Substitutions in a minibinder against a DUF5615 domain-containing protein

The surface that this binder covers on its target, a DUF5615 domain-containing protein, has two parts: a stretch of strand and loop, and a neighbouring group of helices. Both mix nonpolar and charged side chains.

Target sequence: MRFLADVGVSMRTVLALRREGHDAMHLREEGLQRLPDDRILEKARREGRIVLTFDLDFGDLLAIGLSDSPSVIVFRLQNETPASVIPKLMSVIGERKEELDSGALVVVEDARYRLRRLPIKESETDR

Starting binder, 81 residues: SPDWEGEQPLNPRVVVYYALKYVKENPEEAFAFLKNHYKELLQMEGFTAQMLREMAAEFGLSALVAEVEAELVAEGIDPDQ

The two are predicted to dock like this:
């Protein structure tokens, strides 16, 4: 699978994905640390990459745009270290490869996750 | 919503497998990692300290888990809760 990690996600998470045979990139590796969220989504869409982030605003941006891509994984964890993130990330991407390849928003919590297929329509959001 | 799958549990054995793999790959961080995340790993429904010990044995990590548990007990934390 192909990934794009925003600056909030540790480089160790990217390296762990690479050790598992994934094509993972970090925005810092391309000097794009200051890229705005809408541009991050546009870059990920062009490159066929799943966005990894702690920023819930990506979900709102996908809903506003009515976009069918990119897939986004948002972490909502008490512990944001790589040691906490990596095991949960690997579990989700192993279970939901088909949905993530087709366009999904995933919110990962400490013991659970939620998945919505893209596009997100405002009338279908449970806010 | 027709596109919403609701809340799904993380698979505790898969999560713990990758946690132990991380420990094997990061030996200098292994004790601190397991100690700091021990309760988080056991919060998953249907996953127990005994299951963690069994999986750790498969990774050759039994001694490390025992050391972490001994320190948690010394701090007043029961690993079997």
């Amino acid at each position: 699978m192909r990934f794009l990690a925003d600056v909030g996600v540790s480089m160790r998470t990217v390296l762990a994905l690479r050790r598992e045979g994934h094509d993972a990139m970090h925005l810092r590796e391309e000097g794009l640390q200051r890229l705005p969220d809408d541009r991050i989504l546009e870059k990920a869409r062009r490159e066929g990459r799943i966005v990894l982030t702690f920023d819930l605003d990506f979900g709102d941006l996908l809903a506003i745009g009515l976009s069918d891509s990119p897939s986004v994984i948002v972490f909502r964890l008490q512990n944001e270290t790589p040691a906490s993130v990596i095991p949960k990330l690997m579990s989700v991407i192993g279970e939901r490869k088909e949905e993530l390849d087709s366009g999904a928003l995933v919110v990962v919590e400490d013991a659970r996750y939620r998945l919505r297929r893209l596009p997100i329509k405002e009338s279908e959001t449970d806010r | 919503s027709p596109d919403w799958e609701g809340e799904q549990p993380l698979n505790p054995r898969v999560v713990v497998y990758y946690a132990l793999k991380y420990v094997k790959e990061n030996p200098e961080e292994a004790f601190a990692f397991l100690k700091n995340h021990y309760k988080e790993l056991l919060q998953m429904e249907g996953f127990t300290a005994q299951m963690l010990r069994e999986m750790a044995a498969e990774f050759g990590l039994s001694a490390l888990v025992a050391e972490v548990e001994a320190e948690l007990v010394a701090e007043g934390i029961d690993p079997d809760q």

The binder's opening loop runs along target residues A111 to R116. Its first helix lies across target P87 and M90, and its second approaches target A83 and S84. All structures and outcomes here come from computed predictions, not measurements. Each round makes substitutions in the best design so far, called the reference, and is compared with it.

Round 1. Problem: Would you expect L10Q to destabilise the complex? Solution: Yes, the predicted loss is large. Binder L10 nestles against target K88, A111, R112 and Y113 and shares a backbone hydrogen bond with A111. With glutamine, the binder cannot be placed reliably, probably because a polar amide suits this sheltered spot poorly. Leucine stays.

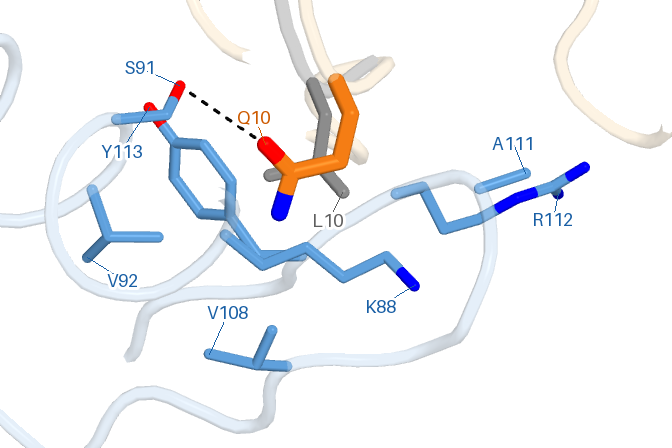
L10Q among target K88, A111, R112 and Y113, with the old side chain gray, the new one orange and target residues blue. Dashes in these pictures mark polar contacts in a single prediction; the text follows the consensus of the predictions, so the two can differ.

Round 2. Problem: Does the E7Y variant bind better or worse than the reference? Solution: Better; predicted binding improves. The loop glutamate forms a salt bridge with target R112 but sits near negatively charged target E109. Tyrosine hydrogen-bonds to E109 and lies against target R112, Y113 and R114, so reduced repulsion and broader packing may both help. E7Y is carried forward.

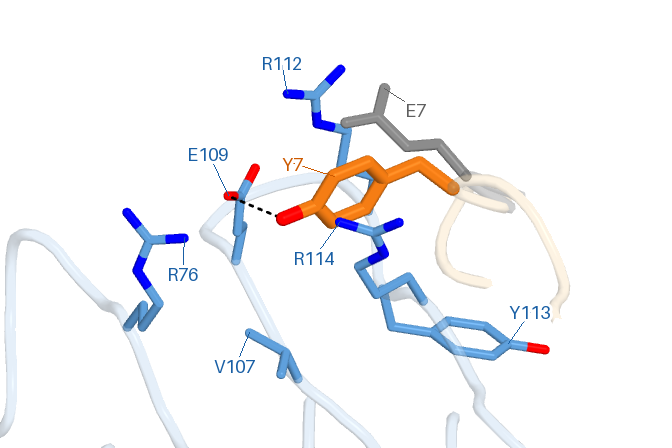
E7Y with target E109, R112, Y113 and R114.

Round 3. Problem: Tighter or looser binding after A19K? Solution: Looser, by prediction. In the binder's first helix, alanine only grazes target P87. Lysine rests against target A83 and P87 and hydrogen-bonds to the A83 backbone, but binder E40 loses its salt bridge to target K88. The long, charged side chain may disturb the surrounding fit. Alanine stays.

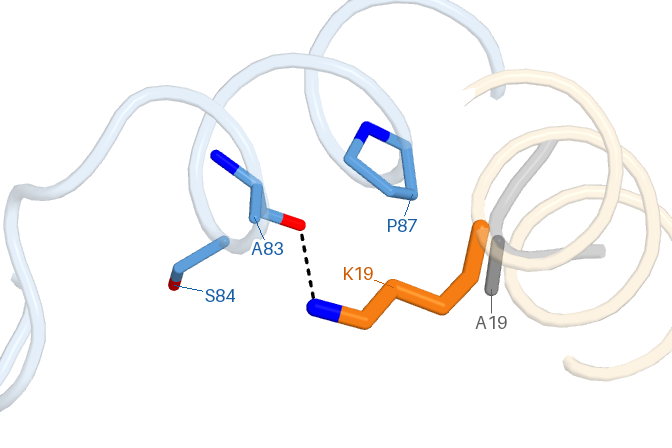
A19K beside target A83, S84 and P87.

Round 4. Problem: Does F33N outperform the reference at binding? Solution: Yes, by a large predicted margin. Phenylalanine in the binder's second helix presses on target A83, whereas asparagine hardly reaches it. A smaller polar residue may let the helices settle more comfortably, though the contacts do not explain so large a gain. F33N is carried forward.

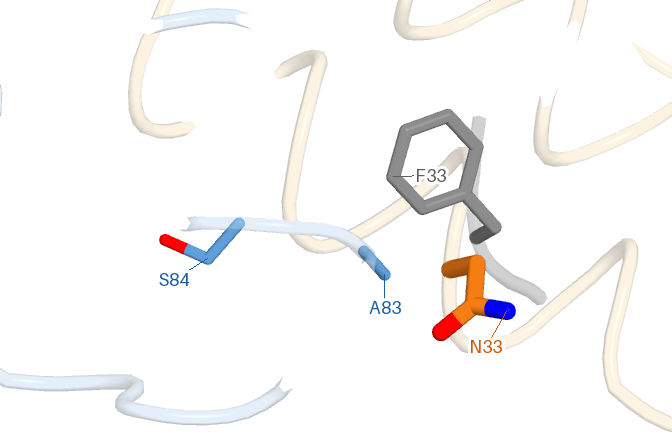
F33N near target A83 and S84.

Round 5. Problem: Would you expect the reversal Y7E to destabilise the complex? Solution: No, predicted stability stays about the same. Glutamate gives up the hydrogen bond to target E109 but recovers the salt bridge to target R112, while binder E5 gains one to target R117. Tyrosine's advantage seems to depend on the rest of the binder, which now includes N33. The reference keeps Y7.

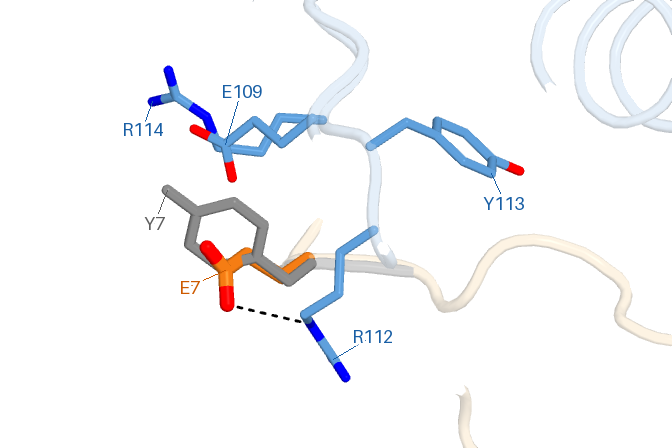
Y7E with target E109, R112, Y113 and R114.

Round 6. Problem: Does W4M bind better or worse than the reference? Solution: Neither; predicted binding is similar. The loop tryptophan covers target L105, V107 and R114 to R116, while methionine finds no lasting partner. Binder Y7 and L10 gain contact with target Y113, which may compensate. W4M is not kept.

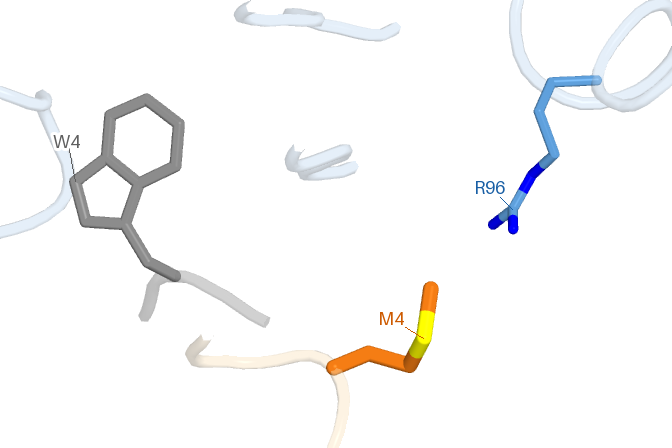
W4M with target R96, the old binder overlaid on the new pose.

Round 7. Problem: Tighter or looser after S1G? Solution: Neither, as modelled. Serine at the binder's tip only brushes target R114 and R116, and glycine makes no stable contact, so there is apparently little to lose. The reference stands.

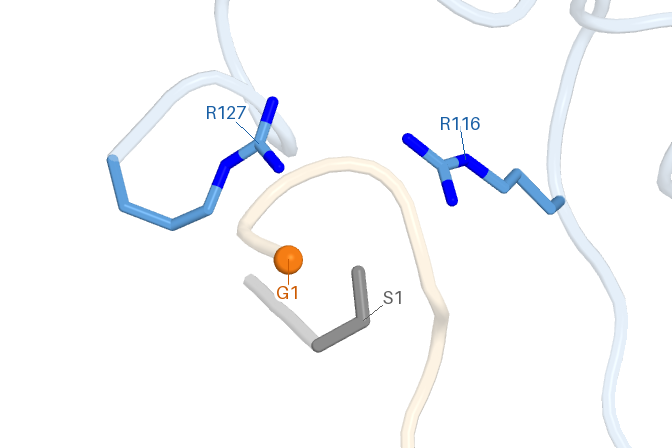
S1G with target R116 and R127.

Round 8. Problem: Do V14I and N36Q together outperform the reference? Solution: No, the designs are predicted to perform alike. In the binder's first helix, isoleucine meets target M90 and S91 just as valine does. In the second, either amide only skims target N79. Binder N11 gains a hydrogen bond to target E95 without evident benefit. Neither substitution is kept.

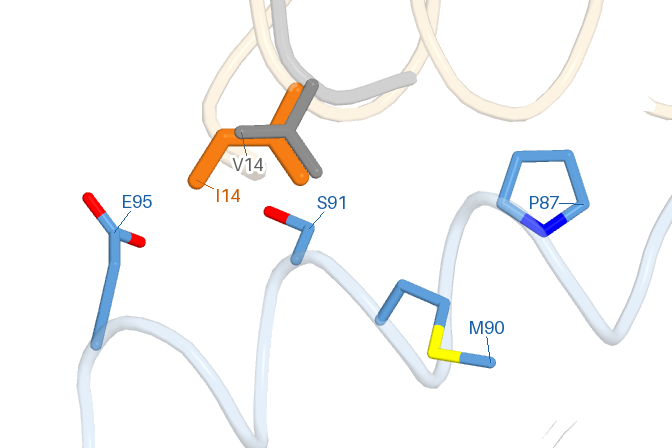
V14I among target P87, M90, S91 and E95.

Round 9. Problem: Would you expect W4E with V16L to destabilise the complex? Solution: No, it is predicted to be more stable. Tryptophan's packing disappears, and neither glutamate nor either residue at helix position 16 holds a target contact. Elsewhere, binder E5 trades its links to target R96 and L115 for a backbone hydrogen bond to target R114, and binder Q8 hydrogen-bonds to R96. The loop may sit better, but neither substitution can be credited alone. Both are carried forward.

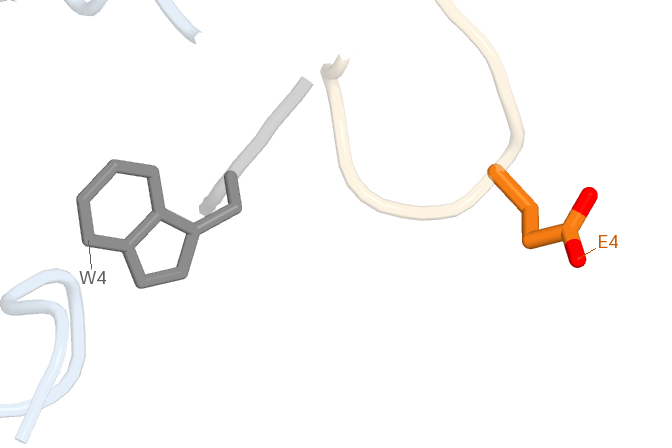
W4E, with the old binder overlaid on the new pose and no target residue near enough to draw.

Round 10. Problem: Does V14T with N36Q bind better or worse? Solution: Neither, according to the prediction. Threonine, similar in shape to valine, preserves the contact with target S91. Glutamine just reaches target N79, and binder Y18 loses its hydrogen bond to target E20. The reference is unchanged.

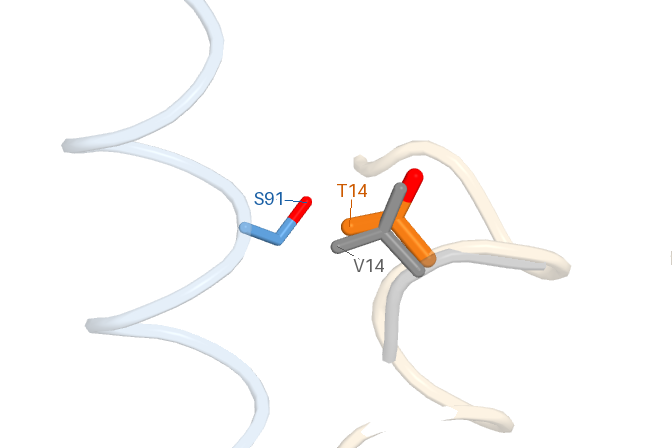
V14T beside target S91.

Round 11. Problem: Tighter or looser after G6E with V14P? Solution: Expected binding hardly moves. Glutamate, like glycine, only brushes the target strand around R114, and proline still rests on target S91. Position 14 lies near the start of its helix, where proline is often tolerated. Neither is kept.

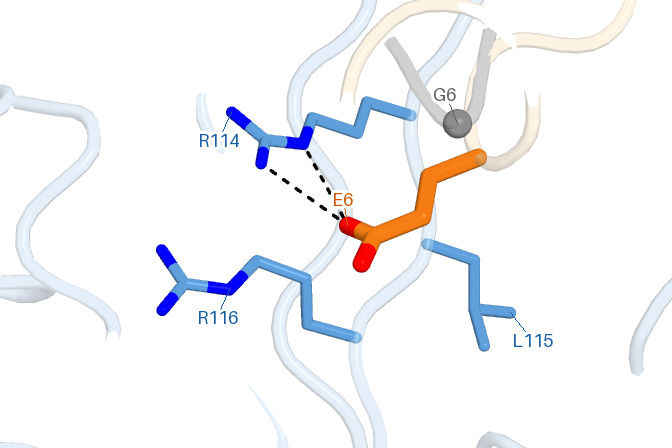
G6E alongside target R114, L115 and R116.

Round 12. Problem: Does D3E outperform the reference? Solution: No, their computed binding is alike. The loop aspartate's salt bridge to target R112 gives way to a backbone hydrogen bond to target R114. Binder E4 takes over the bridge, which may even out the exchange. Aspartate stays.

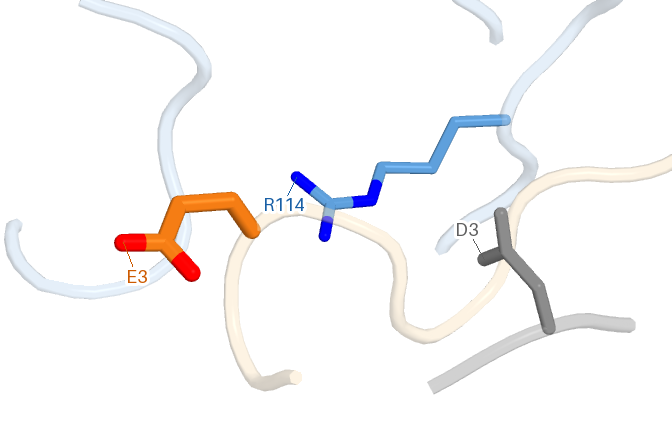
D3E with target R114, the old binder overlaid on the new pose.

Round 13. Problem: Would you expect N26R to destabilise the complex? Solution: No, modelled stability is about the same. Asparagine, in the loop after the binder's first helix, scarcely meets target R12. Arginine lies against it but brings two positive charges together, so packing and repulsion may cancel. Asparagine stays.

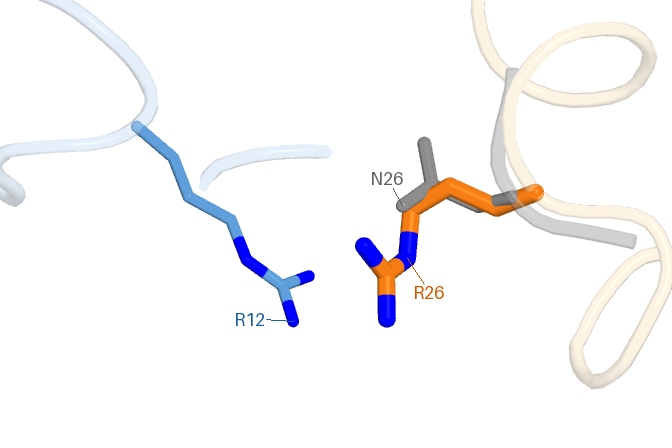
N26R beside target R12.

Round 14. Problem: Does G6W bind better or worse than the reference? Solution: Worse; predicted binding drops. Where glycine makes only glancing contact, tryptophan leans on target L115 and pairs with its backbone. However, binder E5 loses its hydrogen bond to target R114, and binder Y7 loses its hold on target E109. The bulky ring seems to displace its neighbours. Glycine stays.

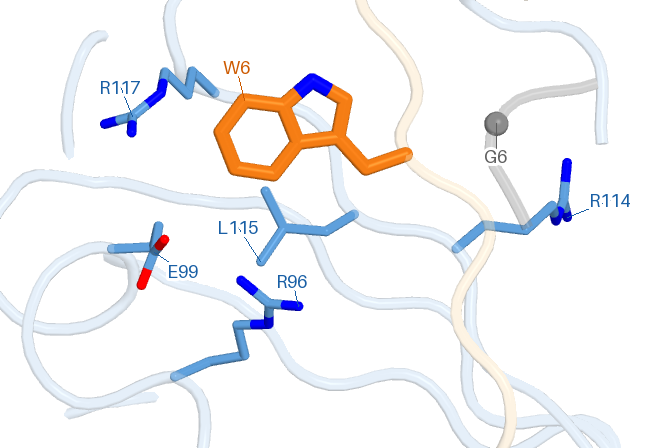
G6W among target R96, E99, R114, L115 and R117.

Round 15. Problem: Tighter or looser after Y7E with K21M? Solution: Much looser, by prediction, with no dependable bound arrangement. The pair removes tyrosine's contacts around target E109 and the salt bridge from the binder's first helix to target E20. Y7E is neutral in round 5, which casts suspicion on K21M, but the reference has since changed and K21M is never tested alone. Neither is kept.

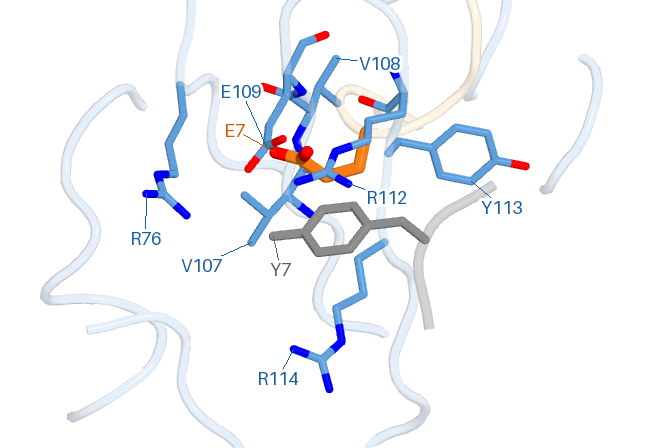
Y7E near target E109, R112, Y113 and R114, the variant overlaid on the earlier design's pose.

Round 16. Problem: Does L16A with H37S outperform the reference? Solution: No, they are expected to perform alike. Binder position 16 has no settled target contact either way. In the second helix, serine gives up most of histidine's contact with target A83, but binder N33 now meets A83, perhaps compensating. Binder E29 also loses its salt bridge to target R12. The reference stands.

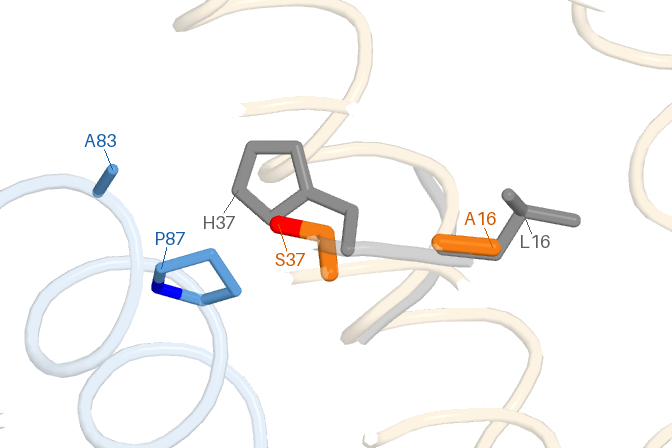
H37S and L16A with target A83 and P87.

Round 17. Problem: Would you expect M44F to destabilise the complex? Solution: No, predicted stability is little changed. The loop methionine sits against target A111, and phenylalanine extends that contact to target D110. Either nonpolar side chain appears adequate. Methionine stays.

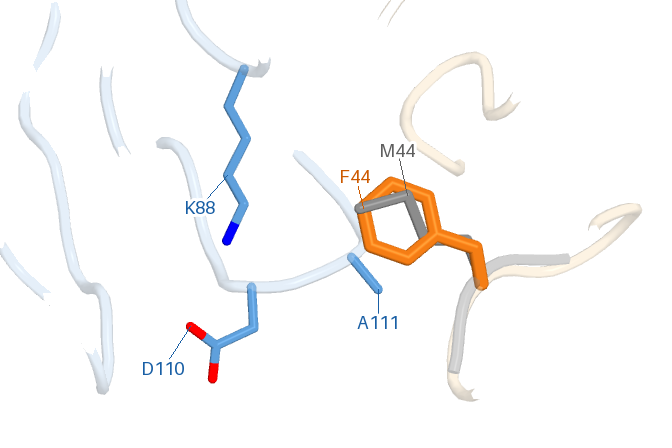
M44F near target K88, D110 and A111.

The best design overall comes from round 9. It carries W4E, E7Y, V16L and F33N and is predicted to bind far better than the start.

Final sequence: SPDEEGYQPLNPRVVLYYALKYVKENPEEAFANLKNHYKELLQMEGFTAQMLREMAAEFGLSALVAEVEAELVAEGIDPDQ

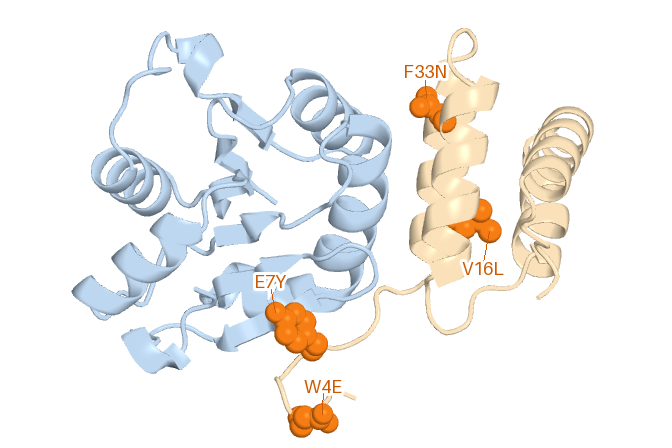
The final complex, with the target pale blue, the binder pale orange and side chains that differ from the start as orange spheres.

Along the target's strand, the predictions favour a binder loop anchored by nonpolar L10, with backbone hydrogen bonds from L10 and Q8 to target A111 and Y113. Tyrosine suits binder position 7, facing target E109, although its advantage depends on context. Binder position 4 does not need a large ring.

Over the target's helices, the favoured design places binder V15, Y18 and a small A19 against target P87, and binder Y22 against target A83 and I86. Binder K21, E25, E29 and E40 pair with the opposite charges of target E20, R19, R12 and K88, respectively, though none is tested singly. Asparagine is strongly preferred to phenylalanine at binder position 33, while positions 1, 3, 14, 26, 36, 37 and 44 appear tolerant of the changes tried. The predictions argue against glutamine at 10, lysine at 19, tryptophan at 6, and giving up Y7 and K21 together.